Side-chain chemistry at an antibody interface with a Rap1a-domain protein

A surface that mixes charged and nonpolar side chains poses a double problem: a binder must cover the greasy parts while giving buried polar groups something to replace their lost water. This site, on a Rap1a immunity protein domain-containing protein from a Betaproteobacteria bacterium, combined arginine-rich loops with helices bearing acidic, amide and aliphatic groups. The binder was an antibody Fv. All structures and outcomes here were computed, not measured in a laboratory.

Target sequence: MLGVTCLALLGLFKDAHAAKSIRFLTAGELQSSLLSESENIRFNGRNYIMGVVDALMLTKASPVCMDEKTEINAITDLIRLQMQQRPDLLRYNAASVVREVMVANFPCV

Starting design: VH: QVQLQESGPGLVKPSETLSLTCTVSGYSMVGDDLWNWIRQPFGKGLEWMGYIDYDGDAYFNPSLKNRVTISRDTSKNQFSLKLSSVTAADTAVYYCARGTLMIGMDYWGQGTTVTVSS VL: DIQMTQSPSSLSASVGDRVTITCRASQDIYNALNWYQQKPGKAPKLLIYYTNNLESGVPSRFSGSGSGTDYTFTISSLQPEDIATYFCQQYKTDPRTFGGGTKLEIK

This is the structural model for those sequences.
């Protein structure tokens, strides 16, 4: 237990230091949610986008500037369209793609 | 401030491998950026050679016909270019650049001239 | 591969003139187009991303427009420091490709 436990913890610690950035959802998985025939699964995708956008707007000096007329359905449609037009995006983290689409379409002046 | 600096030999013999390194300072490469190599023959346009993404996967211009390798070393905050079997046509200024998925290359190195000559 | 046809290849204009440069893509690029300025002996500098967004610190005399396959870069009032070669670049698909460049000179 002791020797094996120490080696296992040391190995896990090394693996954690070498690990890539934690990513929970790919843009491909988000796309599948947004195109689902299930309304509940579509809501999961939309709510994910809303959470990412809210977090972006809360950052100090946010790189995204939306006007008061911008609606979540318009944002969701834009992201869905961008992923359909850019299938190379699907391998990347969904939050990264959402952020990049928002920065590209709603820059601050 | 994000700064990129190319380094490597300025003279390469025909049929050998061109090898360049880009050192990134003021910014960590562990984010979600794309790390590009671009070249420009004298008096000519720009050619995108490829990038390495934040997962360590590399993508190349097919026009370079499998001669290109791009790698990174995040512990040194560097990424590198190898171009095999060079000819005089590979004489150019070589740039490294940071980009993102949706925005262009916003930080560039100063460029390094590589001449392919006997 | 998406080819970018940039015109003109060179142009000469006077200080204060409106300058227009165009790029045509061989297929729809859905506004995924950037404009770069390259001064002699220097690396390219990003001026405009996603068709019409000015990069931070870029003067407002620079602008971009277009859609589909046809894109335009405009300098509203040419300044002496605008002497450079200008490039468009699409990023809708890999390989990312540049236009042939427009060399801008002052009369």
């Amino acid at each position: 237990m002791l020797g094996v436990t120490c080696l296992a913890l040391l190995g896990l610690f090394k693996d954690a230091h070498a690990a890539k950035s934690i990513r929970f959802l790919t843009a491909g998985e988000l796309q599948s949610s947004l195109l689902s025939e299930s309304e509940n699964i579509r809501f999961n995708g939309r709510n994910y986008i809303m959470g990412v956008v809210d977090a972006l707007m809360l950052t100090k000096a946010s790189p995204v500037c939306m006007d008061e007329k911008t609606e979540i359905n318009a944002i969701t449609d834009l992201i869905r369209l961008q992923m359909q037009q850019r299938p190379d995006l699907l391998r990347y983290n969904a939050a990264s793609v959402v952020r990049e689409v928002m920065v590209a379409n709603f820059p601050c002046v | 401030q994000v700064q990129l600096q190319e380094s490597g030999p300025g003279l390469v013999k025909p049929s050998e491998t061109l090898s360049l390194t880009c050192t990134v300072s003021g910014y960590s490469m562990v984010g979600d950026d794309l790390w590009n190599w671009i070249r420009q023959p004298f008096g000519k346009g720009l050619e995108w050679m490829g990038y390495i993404d934040y997962d360590g996967d590399a993508y190349f211009n097919p026009s370079l016909k499998n001669r290109v390798t791009i790698s990174r070393d995040t512990s040194k905050n560097q990424f590198s270019l190898k171009l095999s079997s060079v000819t005089a046509a590979d004489t150019a200024v070589y740039y490294c650049a940071r980009g993102t998925l949706m925005i262009g290359m916003d930080y560039w190195g100063q460029g390094t001239t590589v001449t392919v000559s006997s | 591969d998406i080819q970018m046809t940039q015109s003109p290849s060179s142009l000469s204009a006077s200080v204060g003139d409106r300058v227009t440069i165009t790029c045509r893509a061989s297929q729809d690029i859905y506004n995924a187009l950037n404009w770069y300025q390259q001064k002699p002996g220097k690396a390219p500098k990003l001026l405009i991303y996603y068709t019409n967004n000015l990069e931070s610190g870029v003067p407002s005399r620079f602008s971009g427009s277009g859609s589909g396959t046809d894109y335009t870069f405009t300098i509203s009032s040419l300044q002496p420091e605008d002497i450079a070669t200008y490039f468009c670049q699409q990023y809708k698909t890999d390989p990312r490709t540049f236009g042939g460049g427009t060399k801008l000179e002052i009369k």

Numbering runs sequentially along each chain, without an antibody scheme. Binder residues are marked heavy or light, and all others belong to the target. Each trial modified the current lead, initially the starting design.

1. Heavy D32Y + heavy T100N + light K92I replaced three polar residues. Heavy D32 had hydrogen-bonded to S96 and paired with R99, heavy T100 had bonded to E100, and the light K92 backbone to R86. The predicted outcome for target engagement was a large loss. The variant could not be placed reliably, so losing the aspartate's charge was only one possible cause.

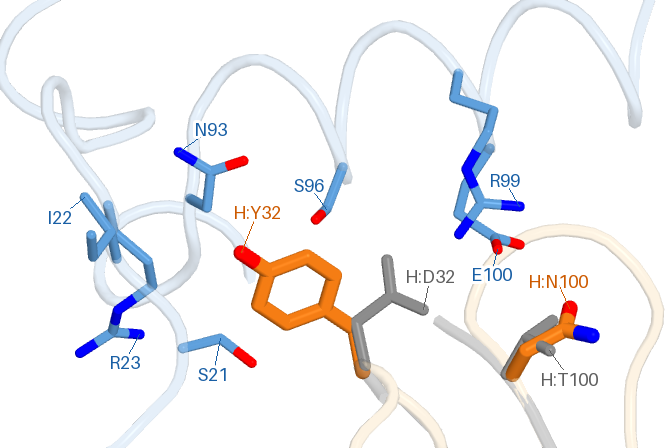
Heavy D32Y + heavy T100N are overlaid on the earlier pose near target S96, R99 and E100, with old side chains gray, new ones orange and target residues blue. The close-ups each come from a single predicted structure, whose polar contacts are dashed; the text follows the consensus of the predictions, so the two can differ.

2. Heavy M102V + light N53I altered a methionine lying against E100, V101 and A104, and an asparagine that touched P107 and bonded to the A104 backbone. The pair rendered the modelled binder far less sticky. No dependable structure emerged, but valine has less reach than methionine, and isoleucine's side chain cannot hydrogen-bond; either could have mattered.

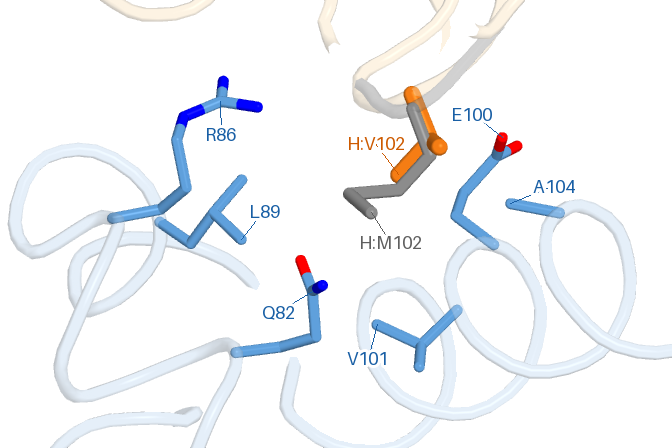
Heavy M102V is shown with target L89, E100, V101 and A104.

3. Heavy L34R + heavy D53L + heavy Y59F changed a leucine grazing Y92, an aspartate hydrogen-bonded to Y92, and a tyrosine bonded to R91. Relative to the current lead, the set was predicted to be highly detrimental to binding. Its geometry was uncertain. Removing hydrogen-bonding groups while adding positive charge near R91 plausibly suited this loop poorly.

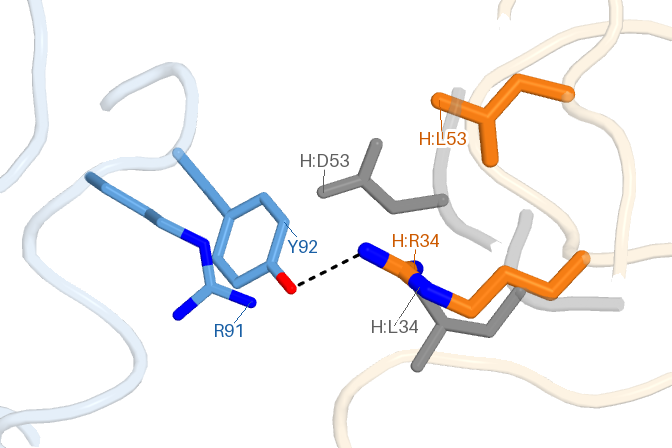
Heavy L34R + heavy D53L appear beside target R91 and Y92.

4. Light Y30M + light Y91W + light K92R modified residues that had, respectively, rested on Q85, brushed R86 and made a backbone bond to R86. Computed affinity fell steeply. Extra bulk around R86 may have been responsible, although there was no trustworthy pose to check.

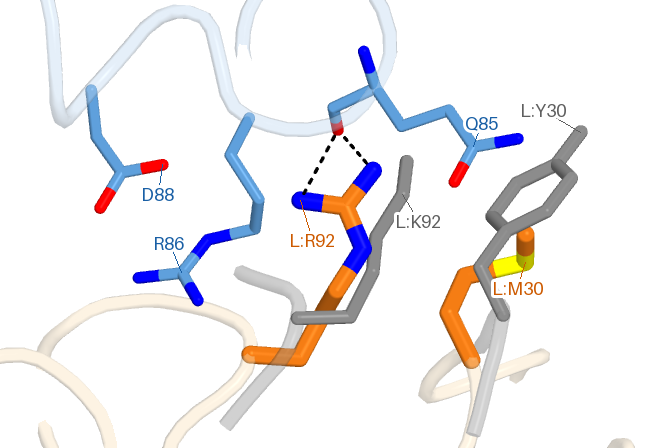
Light Y30M + light K92R are drawn with target Q85, R86 and D88.

5. Heavy Y54H + heavy Y59D + light Y49I exchanged three tyrosines. The first had leaned on R23, the second had bonded to R91, and the third, in the framework, had skimmed V103, A104 and P107. The predicted result for engagement was a loss. Placement was unreliable, leaving reduced aromatic surface as a tentative explanation.

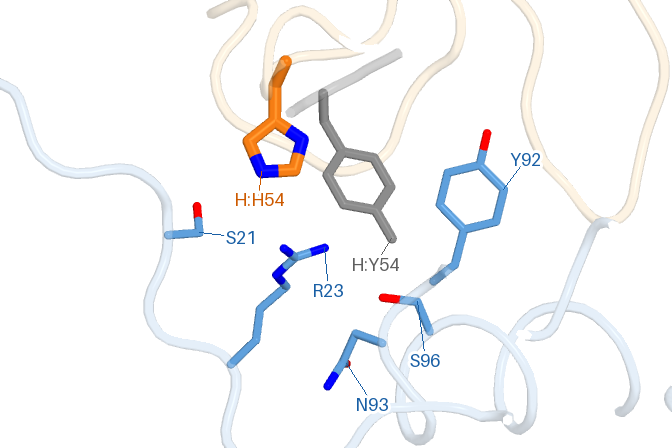
Heavy Y54H is overlaid on the earlier pose near target R23, Y92 and N93.

6. Heavy V30K + heavy D53E changed a valine whose backbone bonded to S21 and the aspartate bonded to Y92. They made the binder much less sticky in the prediction, with no well-defined bound arrangement. Glutamate keeps aspartate's charge but may have overreached, or the lysine may have been unwelcome beside a basic loop.

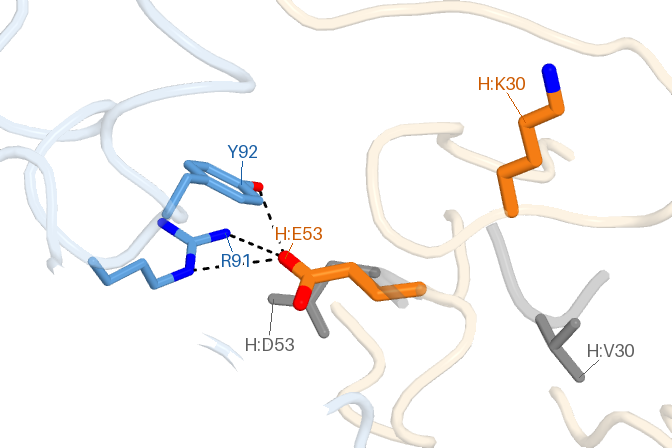
Heavy V30K + heavy D53E are shown with target R91 and Y92.

7. Light T93N + light P95V altered two CDR-L3 residues that had no persistent target contact. The pair was predicted to benefit binding and was carried forward. Light N93 just reached R86 and D88, while light V95 stayed out of contact. The heavy M102 backbone gained a bond to E100, although heavy D55 lost its salt bridge to R23. Replacing proline may have let the loop settle differently, but the contacts did not clearly explain the gain.

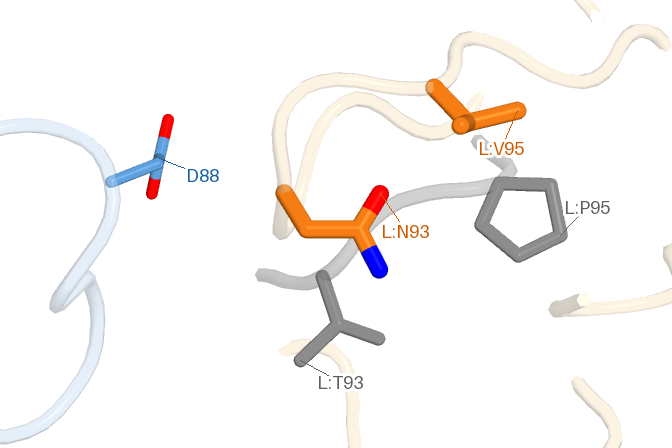
Light T93N + light P95V appear with target D88.

8. Heavy V30R + light Y91F modified residues whose backbones bonded to S21 and R86, respectively. Predicted affinity held about steady, and the current lead was retained. Light F91 kept its backbone bond and pressed against R86, whereas heavy R30 approached the like-charged R99 and heavy D32 lost its bond to S96. Gains and costs may have cancelled.

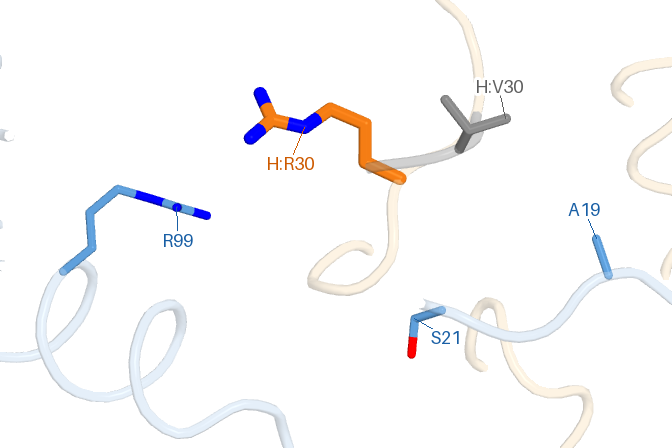
Heavy V30R is drawn with target A19, S21 and R99.

9. Heavy L101Q + light Y30Q replaced a leucine nestled among L89, Y92 and E100, and the tyrosine resting on Q85. The computed outcome for engagement was a large loss. No reliable pose was found. A polar amide was probably a poor match for the leucine's largely nonpolar seat, though the missing tyrosine could also have counted.

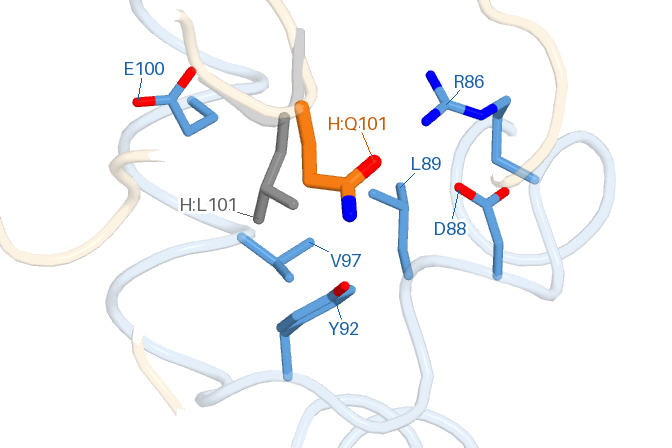
Heavy L101Q is overlaid on the earlier pose among target L89, Y92, V97 and E100.

10. Light A32N + light E55Q + light Y91F changed an alanine scarcely reaching R86, a glutamate without lasting contact, and the tyrosine whose backbone bonded to R86. Together they rendered the modelled binder stickier and entered the current lead. Light N32 hydrogen-bonded to R86, both it and light F91 lay against that arginine, and light K92 gained a bond to the Q85 backbone. Closer enclosure of R86 was a likely reason, although no substitution was tested alone.

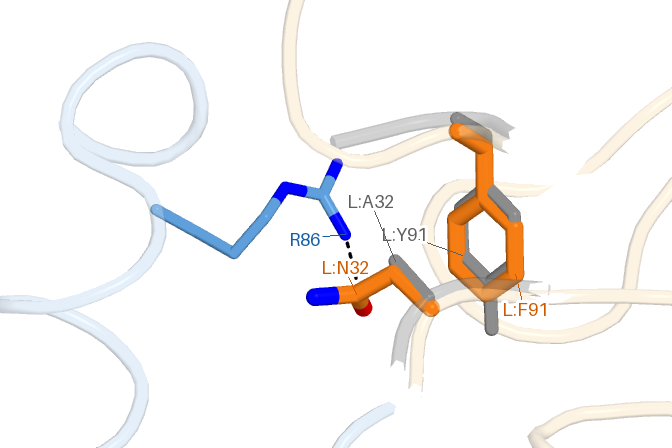
Light A32N + light Y91F are shown beside target R86.

11. Heavy V30A + heavy G31S altered a valine with backbone bonds to S21 and R23, and a glycine in faint contact with R23. The pair was predicted to be roughly neutral for binding and was not kept. Neither new residue held a steady contact, suggesting that this edge of the interface contributed little.

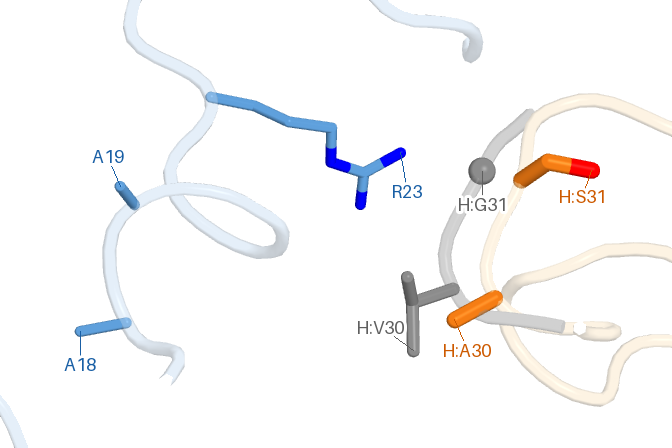
Heavy V30A + heavy G31S appear with target A18, A19 and R23.

12. Light Y30K + light Y50R replaced the tyrosine on Q85 and another that bonded to Q82 and covered A104. Expected affinity fell. The new residues preserved the Q85 and Q82 contacts, but light R50 no longer covered A104. Bonds from light N32 to R86 and heavy M102 to E100 also disappeared. Flexible cations may have supported their neighbours less well than rings had.

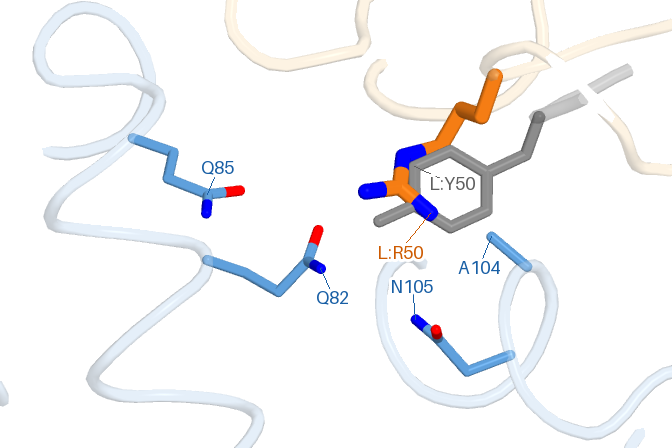
Light Y50R is drawn with target Q82, Q85, A104 and N105.

13. Heavy L34E + heavy M102F changed the leucine grazing Y92 and the methionine against E100 and A104. The predicted effect on engagement was a large loss. Heavy E34 bonded to Y92, and heavy F102 spread across Q82, L89, E100, V101 and A104. However, heavy D53 let go of Y92, and backbone bonds from heavy 101 to R86 and heavy 102 to E100 vanished. The new contacts apparently displaced more valuable ones.

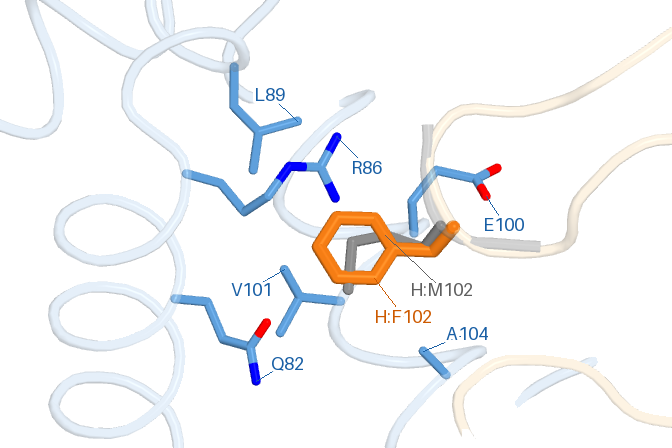
Heavy M102F is shown among target Q82, L89, E100, V101 and A104.

14. Heavy Y59D + light Y30L + light Y50M removed tyrosines that had met R91, Q85, and Q82 with A104, respectively. They left the modelled binder far less sticky. Heavy D59 formed a salt bridge with R91 and light L30 still met Q85, but light M50 hardly reached Q82. Heavy M102 and light N53 lost contacts with A104. The new charge pair seemingly could not repay a looser fit along that helix.

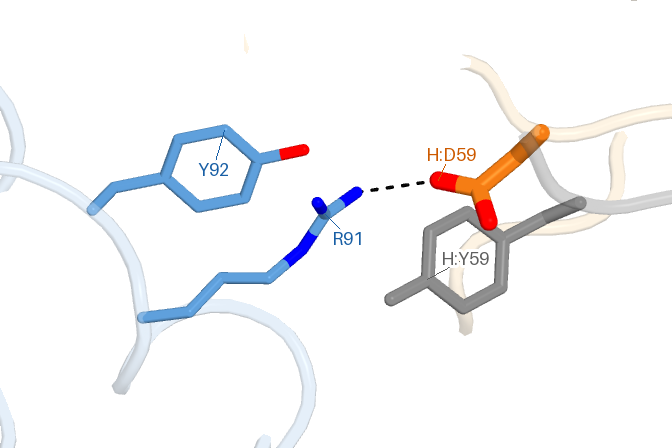
Heavy Y59D appears beside target R91 and Y92.

15. Heavy L101G + light D94E altered the leucine among L89, Y92 and E100, and an aspartate paired with R91 near the like-charged D88. The combination was predicted to be strongly detrimental to binding. Light E94 retained the salt bridge and touched D88. Heavy G101 kept a backbone bond to R86 but none of the leucine's packing, making the emptied space the likelier cause.

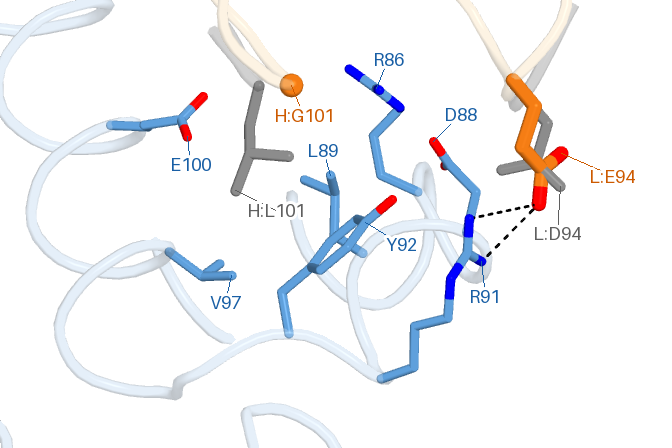
Heavy L101G + light D94E are drawn with target R86, D88, L89, R91 and Y92.

16. Heavy G31S + light K92S modified the glycine near R23 and a lysine that bonded to the Q85 backbone and, through its own backbone, to R86. Predicted affinity rose, and both substitutions joined the current lead. Light S92 kept only the R86 bond, heavy S31 merely brushed R23, and heavy Y54 regained contact with Y92. Removing positive charge beside R86 may have helped, though neither serine was tested alone.

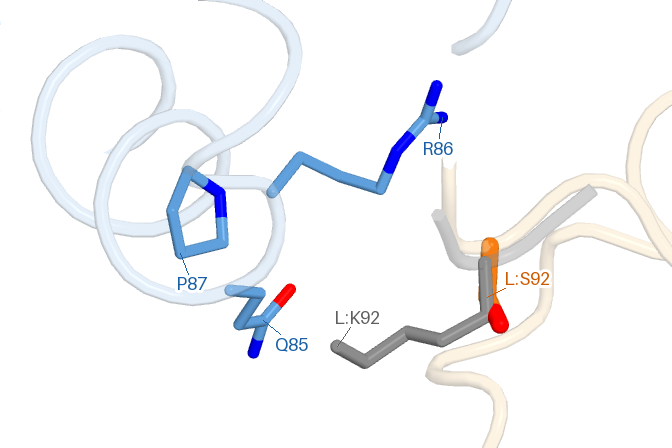
Light K92S is shown with target Q85, R86 and P87.

17. Heavy D32H + heavy Y59F + heavy L101G replaced an aspartate engaging R23 and S96, the tyrosine bonded to R91, and the leucine against L89, Y92 and E100. The computed outcome for engagement was a severe loss. Heavy H32 touched S96 and E100, and heavy F59 still lay on R91, but their predecessors' polar bonds were gone, as was the leucine's packing. Heavy Y54 also lost its contacts. Several costs probably accumulated.

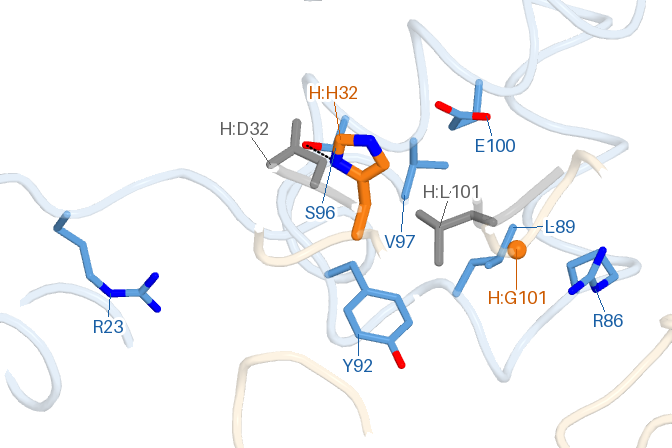
Heavy D32H + heavy L101G appear with target R23, L89, Y92, S96 and E100.

18. Heavy Y54W + light S92D changed a tyrosine that lay on R23 and Y92 and bonded to the N93 backbone, and the serine whose backbone held R86. They rendered the binder far less sticky in the prediction. Light D92 added a bond to Q85, while heavy W54 kept the packing but lost the N93 bond. Heavy L101 lost its backbone bonds to R86 and E100, suggesting that the disturbance reached CDR-H3.

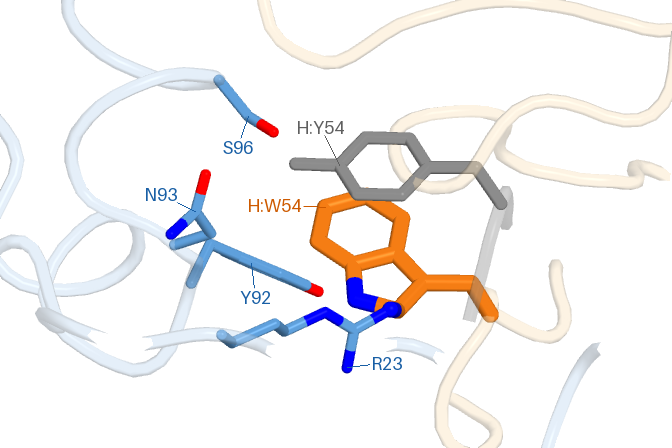
Heavy Y54W is drawn with target R23, Y92, N93 and S96.

The best design came from trial 16 and was predicted to bind far better than the start. It carried heavy G31S + light A32N + light E55Q + light Y91F + light K92S + light T93N + light P95V.

Final design: VH: QVQLQESGPGLVKPSETLSLTCTVSGYSMVSDDLWNWIRQPFGKGLEWMGYIDYDGDAYFNPSLKNRVTISRDTSKNQFSLKLSSVTAADTAVYYCARGTLMIGMDYWGQGTTVTVSS VL: DIQMTQSPSSLSASVGDRVTITCRASQDIYNNLNWYQQKPGKAPKLLIYYTNNLQSGVPSRFSGSGSGTDYTFTISSLQPEDIATYFCQQFSNDVRTFGGGTKLEIK

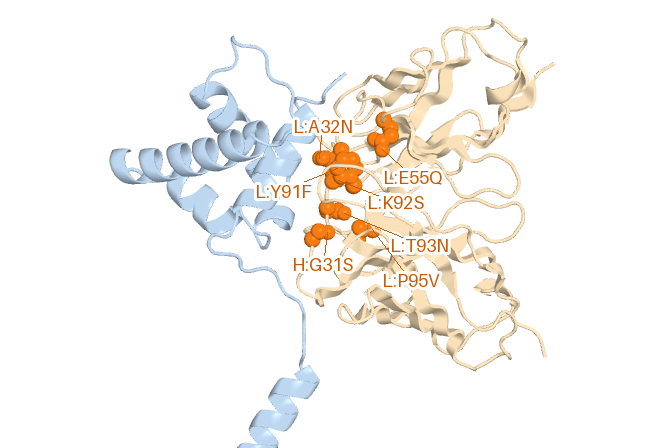
The whole final complex is shown with the target pale blue, the binder pale orange and side chains that differ from the start as orange spheres.

Because substitutions always came in groups, what this target wants at each position remains an inference. The predictions favored an aliphatic centre, with leucine at heavy 101 against L89 and Y92, flexible methionine at heavy 102 against V101 and A104, and their backbone bonds to R86 and E100 intact. Around it they favored short acids at heavy 32 and 53, threonine at heavy 100, asparagine at light 53, and tyrosines at heavy 54 and 59 and light 30 and 50, most of which supplied both packing and a hydrogen bond.

Room for predicted improvement lay mainly around R86, with an amide at light 32, phenylalanine at light 91 and a small neutral residue at light 92, alongside asparagine and valine at light 93 and 95. Heavy 30 and 31 tolerated some variation. The predictions argued against making heavy 101 polar or tiny, putting a branched or aromatic residue at heavy 102, replacing the tyrosines with firm contacts, and gaining a new salt bridge or hydrogen bond at the expense of the existing fit.